The target is the type VI secretion system protein VasD from Hyphomicrobiales.

Target sequence: MSHPIKRTADRLRPISRRDVLRGGAAALAAGGTAALAGCGSLLPPPKQTIIGIRIISDDTINPSPAGVAAPVVVRIYALKSNVLFLQSDFQTMFSGDEAYLGSSLAFRREVLVPPNANIPFKAEVAPEAEYVAAMALFRASDQSQWRVIYDLEPSKVNDLQLNVSENLLYLQRVIVGSRPLL

Starting binder: DDDDEDDEERLYKLQLVEVKVYRLMFRNGLLDDDDDMDEESMYKKLKKILKDVIEEEDISKKEMKYVMKEIMHNMSKKQRKKFKKLVKKIL

The predicted pose of the binder on its target:
């Protein structure tokens, strides 16, 4: 039913290069590919995995030595394998995460997380991406829990909360819906 | 269990306790990869954390066992085995 969707045609109101494609090649990409697909029995695309993360921070995050909280960049990944991520160190991930993760990397996005934030994040990935992971670019990275990883249920909805406080990330499943864990 | 609203509120509280316990474990050095802390020191620190949180949050030992199970879910196999032993001794 829901192919990736929306990235082919759907909702991008301002300017999108995909919108330009709708004229000629988009008829081929959106309508024409469907016409070619109609020449025989084609398997439907695999059901995607839904990743829903509510990012919650308090007023203690990413502190200076004087204890002053500051915003932190959080990188969110979907991964086919957890091996390279679990073996990583901060510097390798900070300076060259995409090259290091290589073919294991299915999805990458940065989110700026200020103190006292409540940020919804959503992504859809192929079921081969069996892990969701995050790293935080904490100032005091050597004294931090700067990375977390979680085993996704493939082809299902995964509702998670990412807690950011002090120099700590904690990723937990959400059982009670999308209530903030403040 | 008979009342979904009460179960949801209680479970929500346990999810908050989960974050609190994890933060206290972090602050006490229990999550370090290069941990040279011996098992007795880990036991004493974890026991104090769990005892204090049980009292402060007014939860049962059974509920704290649930919380610790959730925390251990994403630990390595080696770490999970270690904490499982400690939790059995404490709770």
């Amino acid at each position: 039913m829901s192919h990736p969707i929306k990235r082919t045609a759907d909702r991008l109101r301002p300017i999108s290069r995909r919108d330009v494609l709708r004229g000629g090649a988009a008829a081929l990409a959106a309508g024409g590919t469907a016409a070619l697909a109609g020449c025989g029995s084609l398997l439907p695309p695999p059901k995607q995995t839904i990743i829903g993360i509510r990012i919650i921070s308090d007023d203690t995050i990413n502190p200076s030595p004087a204890g002053v909280a500051a915003p932190v960049v959080v990188r969110i990944y979907a991964l086919k394998s957890n091996v390279l991520f679990l073996q990583s160190d901060f510097q390798t991930m900070f300076s060259g995460d995409e090259a290091y993760l290589g073919s294991s990397l299915a999805f990458r996005r940065e989110v700026l997380v200020p103190p006292n934030a409540n940020i919804p994040f959503k992504a859809e990935v192929a079921p081969e991406a069996e892990y969701v992971a995050a790293m935080a670019l904490f100032r005091a990275s050597d004294q931090s829990q700067w990375r977390v990883i979680y085993d996704l249920e493939p082809s299902k909805v995964n509702d998670l909360q990412l807690n950011v406080s002090e120099n700590l990330l904690y990723l937990q499943r959400v059982i009670v819906g999308s209530r903030p864990l403040l | 269990d008979d009342d979904d609203e009460d179960d949801e509120e209680r479970l929500y509280k346990l999810q908050l306790v989960e974050v609190k316990v994890y933060r206290l474990m972090f602050r006490n050095g229990l999550l370090d990869d290069d941990d040279d802390m011996d098992e007795e020191s880990m036991y004493k620190k974890l026991k104090k954390i769990l005892k204090d949180v049980i009292e402060e949050e007014d939860i049962s030992k059974k509920e704290m066992k649930y919380v610790m199970k959730e925390i251990m879910h994403n630990m390595s196999k080696k770490q999970r085995k270690k904490f499982k032993k400690l939790v059995k001794k404490i709770l």

All structures and binding outcomes here are computed, not measured.

## Round 1

Problem: In the starting binder, our first reference, Tyr22 rests against target Leu168 and Tyr170, while Arg23 contacts target Asp58, Ser165 and Leu168. Is Tyr22Trp+Arg23Phe expected to keep, gain or lose binding?

Solution: It is predicted to lose binding, so the reference stands. Both new rings touch the target, but Phe23 cannot supply arginine's salt bridge to Asp58 or hydrogen bond to Ser165. That may explain the decline, though neither edit is isolated.

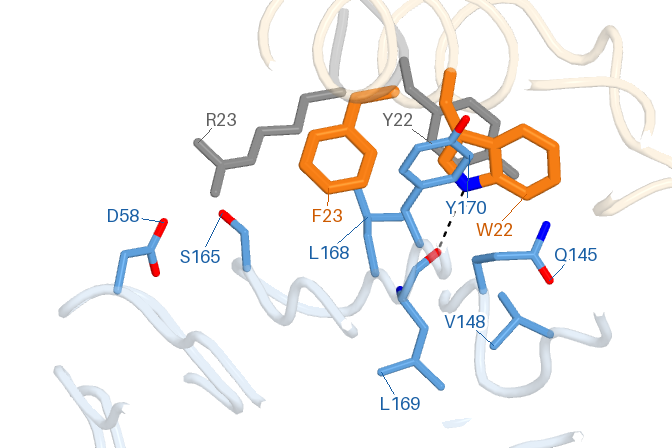
Tyr22Trp+Arg23Phe near target Asp58 and Tyr170, with old side chains gray, new ones orange and target residues blue. These views use one predicted model apiece and draw its polar contacts as dashes; some don't hold up in repeat predictions, and the text doesn't count them.

## Round 2

Problem: Binder Leu16 grazes target Leu182, and Arg23 pairs with target Asp58. Say what Leu16Ile+Arg23Lys does to the modelled interaction.

Solution: It tightens the modelled interaction and becomes the reference. Ile16 settles against Leu182, while Lys23 preserves the bonds to target Asp58 and Ser165. Closer packing with the charge retained may help, but either edit could be responsible.

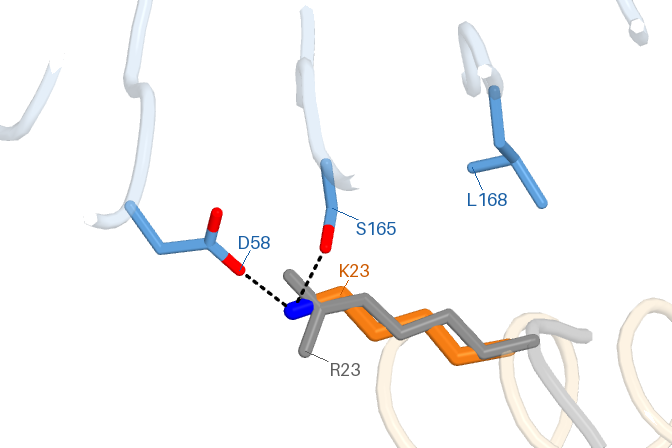
Arg23Lys beside target Asp58, Ser165 and Leu168.

## Round 3

Problem: Binder Tyr22 lies against target Leu168 and Tyr170. Is Tyr22Arg worth synthesizing for tighter binding?

Solution: No, it is predicted to bind far worse. The variant cannot be placed reliably, so its contacts are unknown. A charge probably suits this hydrophobic patch poorly.

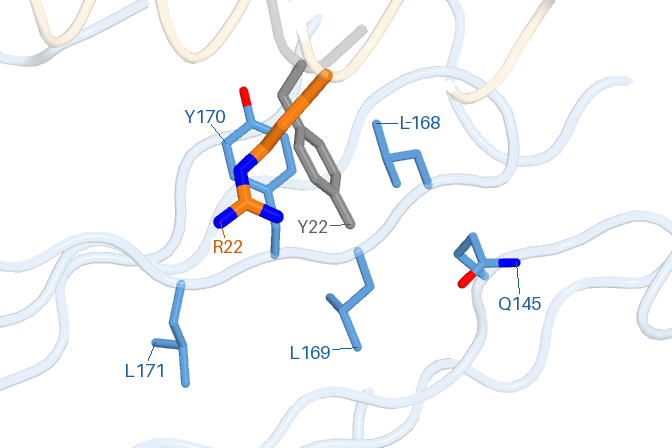
Tyr22Arg with target Leu168 and Tyr170.

## Round 4

Problem: Binder Tyr12 lies along target Arg179 through Leu182, and Tyr66 brushes target Ile175. Should I expect Tyr12Gln+Tyr66Val to boost binding?

Solution: No, expect little change; the reference stays. Gln12 touches target Ser178, Val66 makes no lasting contact, and binder Glu9 loses its salt bridge to target Arg179. These contacts with the target's tail appear dispensable.

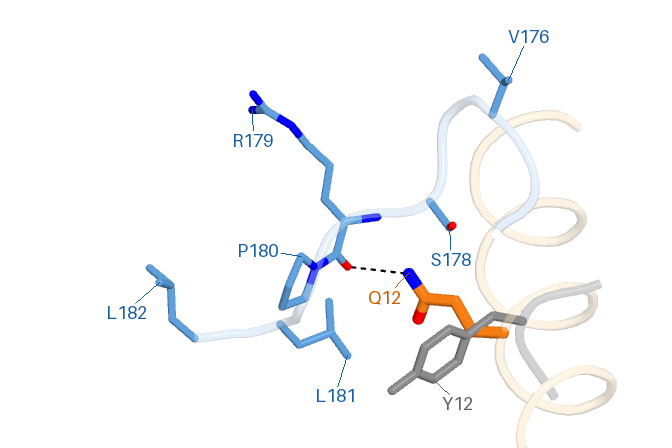
Tyr12Gln beside target Ser178 through Leu182.

## Round 5

Problem: Arg80 and Lys82, in the binder's fourth helix, have no stable target contacts. Is Arg80Lys+Lys82Arg expected to keep, gain or lose binding?

Solution: It is predicted to gain binding and becomes the reference. Neither new residue engages the target, though binder His73 and Asn74 now meet target Tyr150. Any effect seems indirect; contacts at the edited positions do not explain it.

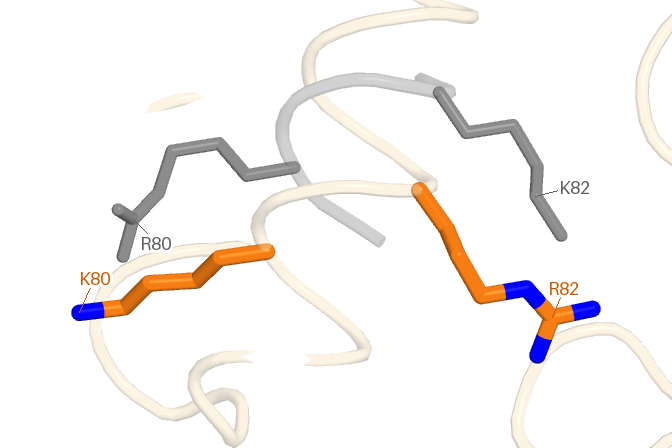
Arg80Lys+Lys82Arg, with no target residue near enough to draw.

## Round 6

Problem: Binder Tyr22 still touches target Leu168 and Tyr170. Say what Tyr22Ile does to the predicted interaction.

Solution: The predicted interaction tightens, and the edit joins the reference. Ile22 sits against Tyr170, and binder Lys23 regains packing against target Ser165. A compact hydrophobic side chain may fit here more comfortably than a ring.

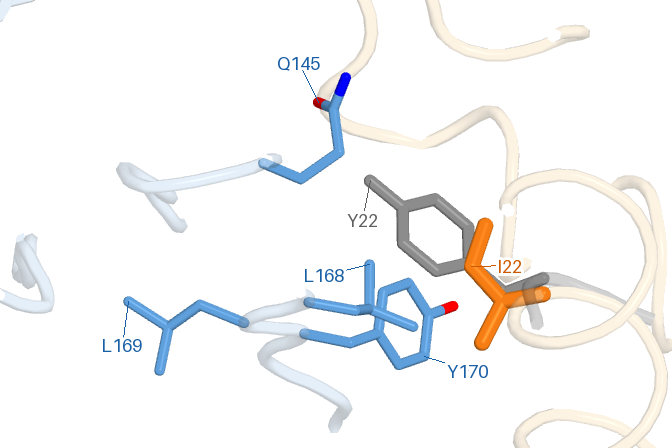
Tyr22Ile beside target Leu168 and Tyr170.

## Round 7

Problem: Binder Lys23 and Arg27 form salt bridges with target Asp58 and Glu166, respectively. Is Lys23Tyr+Arg27Ser worth making for tighter binding?

Solution: No, expect far worse binding. The binder adopts a different pose, with Tyr23 against target Phe90, Phe94 and Phe138, and Ser27 disengaged. Removing both positive charges probably releases an anchor for the original placement.

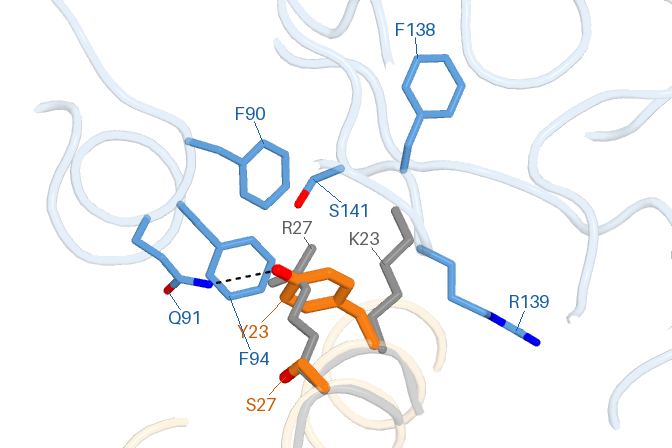
Lys23Tyr+Arg27Ser near target Phe90, Phe94 and Phe138, with the old binder overlaid on the new pose.

## Round 8

Problem: Binder Glu18 hydrogen-bonds to target Tyr170 and Gln172. Should I expect Glu18Gln to boost binding?

Solution: No, expect about the same binding; the reference keeps Glu18. Glutamine has similar reach and preserves both bonds, suggesting that the negative charge is unnecessary.

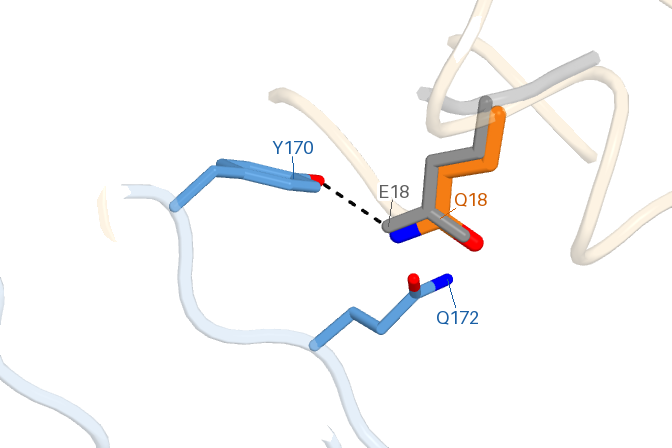
Glu18Gln beside target Tyr170 and Gln172.

## Round 9

Problem: Binder Glu18 bonds to target Tyr170 and Gln172, and binder Ile22 leans on that same tyrosine. Is Glu18Gln+Ile22Arg expected to keep, gain or lose binding?

Solution: A large loss is predicted, although Gln18 retains its bonds and Arg22 still touches Tyr170. Since Glu18Gln alone is neutral, arginine is the likely cause, perhaps because partly burying its charge is costly.

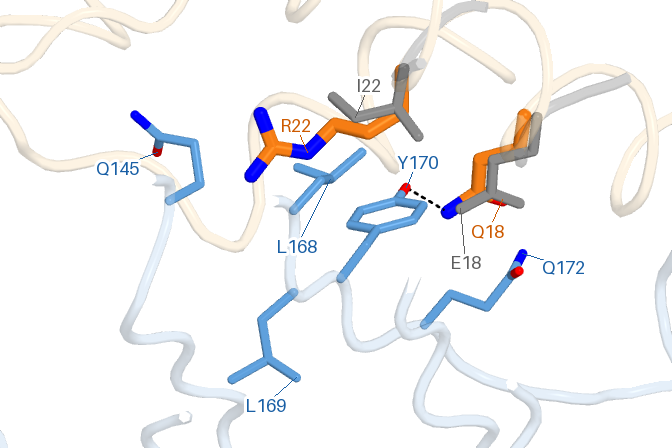
Glu18Gln+Ile22Arg near target Leu168, Tyr170 and Gln172.

## Round 10

Problem: Binder Glu18 reaches target Tyr170 and Gln172, while Val19 touches target Asn163. Say what Glu18Asn+Val19Lys does to the modelled interaction.

Solution: It greatly loosens the modelled interaction. Asn18 only skims its partners, and Lys19 turns to target Leu181. Asparagine is probably too short for the hydrogen bonds, though replacing valine may also hurt.

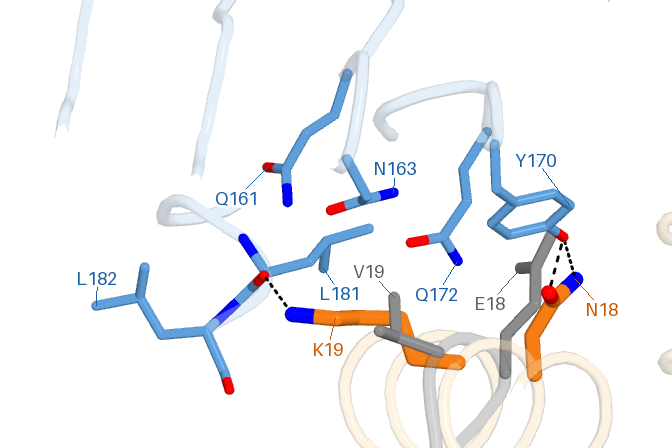
Glu18Asn+Val19Lys near target Asn163, Tyr170, Gln172 and Leu181.

## Round 11

Problem: Binder Leu11 contacts target Ile175, and Ile71 grazes target Tyr170. Is Leu11Met+Ile71Phe worth synthesizing for tighter binding?

Solution: No, it is predicted to bind worse. Met11 adds contact with target Val176 and Phe71 meets Tyr170, but binder Glu9 and Tyr12 leave target Arg179, and binder Glu18 loses packing against target Gln172. The new side chains may disturb the surrounding fit.

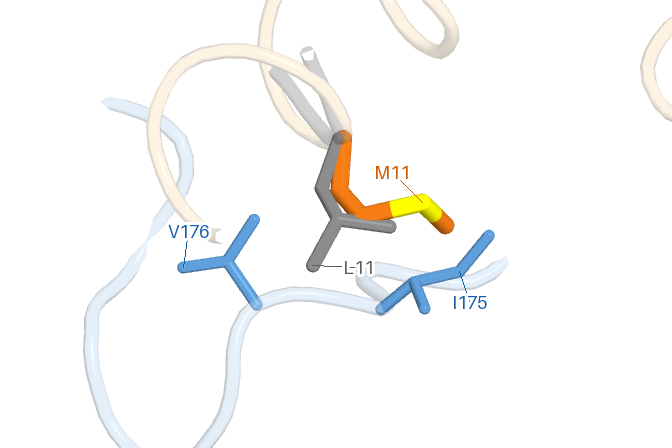
Leu11Met beside target Ile175 and Val176.

## Round 12

Problem: Binder Glu70 lightly touches target Tyr150, Tyr170 and Arg173, while Asn74 rests on target Tyr150. Should I expect Glu70Asp+Asn74His to boost binding?

Solution: No, expect a steep decline. Asp70 remains peripheral and His74 still meets Tyr150, but hydrogen bonds vanish between binder Glu18 and target Gln172, and between binder His73 and target Asp151. These indirect losses may be responsible.

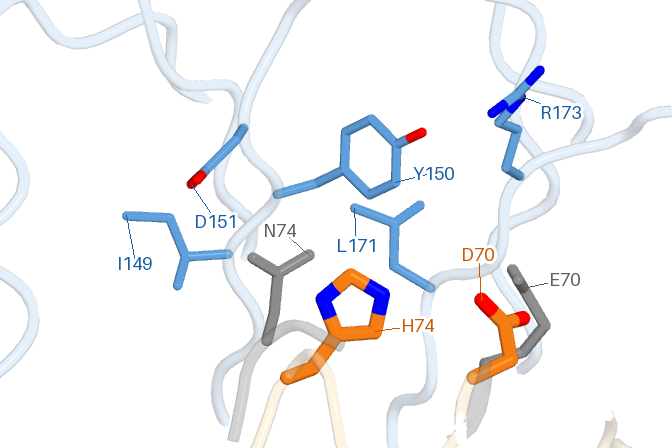
Glu70Asp+Asn74His near target Tyr150, Asp151 and Arg173.

## Round 13

Problem: Binder Leu11 and Tyr12 touch target Ile175 and Arg179, respectively. Is Leu11Lys+Tyr12Gln expected to keep, gain or lose binding?

Solution: It is expected to keep it, and the reference is unchanged. Lys11 still contacts Ile175, presumably through its hydrocarbon stem. Binder Gln12 and Glu9 do not hold Arg179, again suggesting that the tail contributes little.

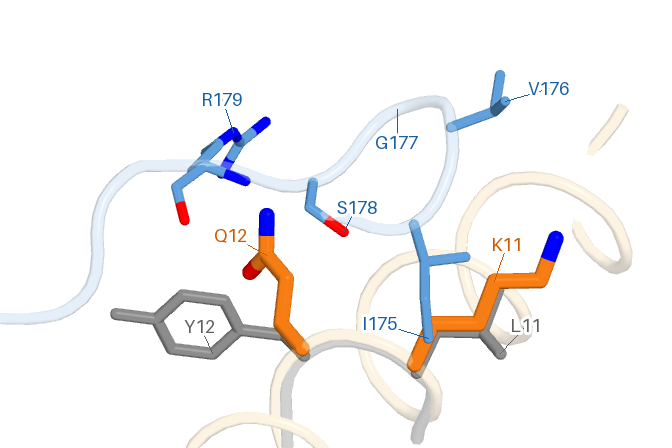
Leu11Lys+Tyr12Gln beside target Ile175 and Arg179.

## Round 14

Problem: Binder Glu18 both packs against and hydrogen-bonds to target Tyr170 and Gln172. Say what Glu18Ile does to the predicted interaction.

Solution: The predicted interaction loosens sharply. Ile18 touches Tyr170, but its side chain cannot hydrogen-bond, and binder His73 loses its bond to target Asp151. Position 18 seems to need both reach and a polar tip.

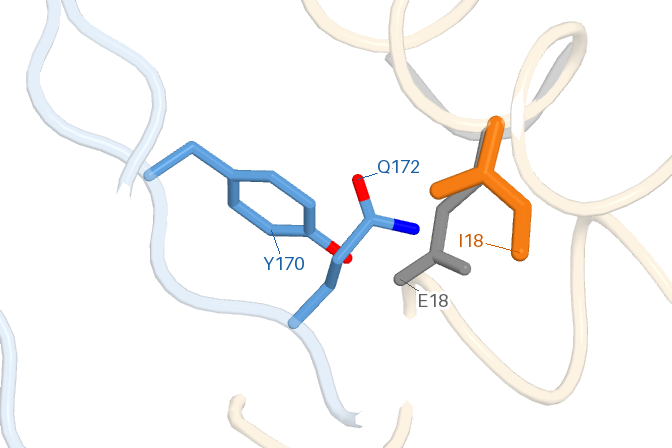
Glu18Ile beside target Tyr170 and Gln172.

## Round 15

Problem: Binder Gln15 touches target Ile175 and bonds through its backbone to target Gln172; Tyr66 brushes target Arg173 and Ile175. Is Gln15Trp+Tyr66Phe worth making for tighter binding?

Solution: No, predicted binding is far worse. Trp15 adds contacts, including target Gln161 and Val174, and Phe66 meets Ile175, but binder His73 loses its bond to target Asp151. Added bulk may shift the binder, though neither edit is tested alone.

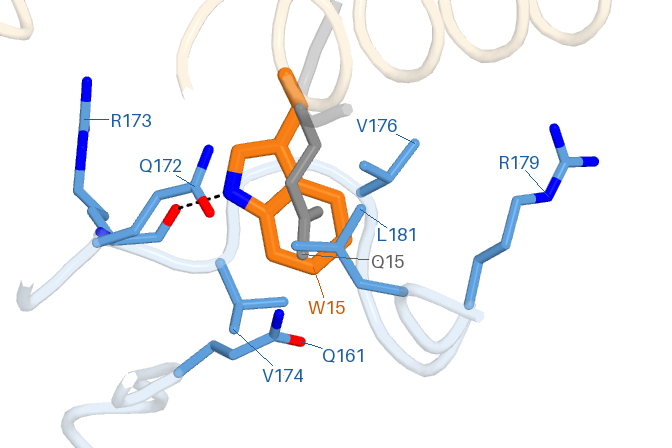
Gln15Trp near target Gln161, Gln172, Arg173 and Val174.

## What the target wants

The best design is the reference from round 6, carrying Leu16Ile+Tyr22Ile+Arg23Lys+Arg80Lys+Lys82Arg. It is predicted to bind far better than the start, with a confidently modelled interface.

Final binder: DDDDEDDEERLYKLQIVEVKVIKLMFRNGLLDDDDDMDEESMYKKLKKILKDVIEEEDISKKEMKYVMKEIMHNMSKKQKKRFKKLVKKIL

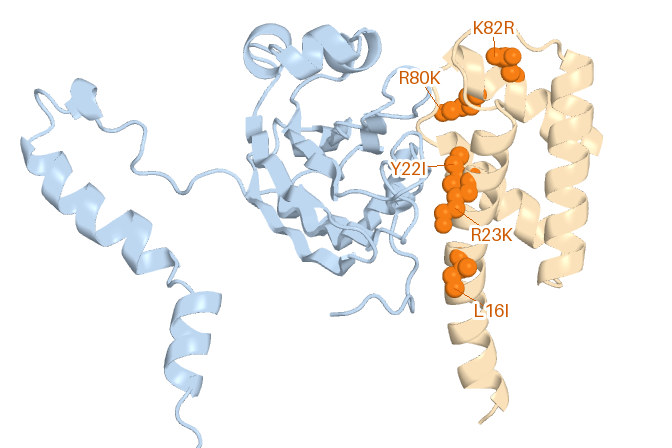
The final complex, with the target pale blue, the binder pale orange and changed side chains as orange spheres.

The predictions favor an interface carried by the binder's first helix: glutamate or glutamine at 18 for target Tyr170 and Gln172, a compact hydrophobic residue at 22 against target Tyr170, and positive charges at 23 and 27 facing target Asp58 and Glu166. Binder Phe26 and Leu31 contact target Gln145, and binder His73 meets target Tyr150 and Asp151, though no edit tests these positions directly. Binder positions 11 and 12 appear more forgiving.

The predictions disfavor arginine at 22, short or nonpolar side chains at 18, and removing both charges at 23 and 27. Variants that add aromatic bulk also fare worse, even where they gain contacts.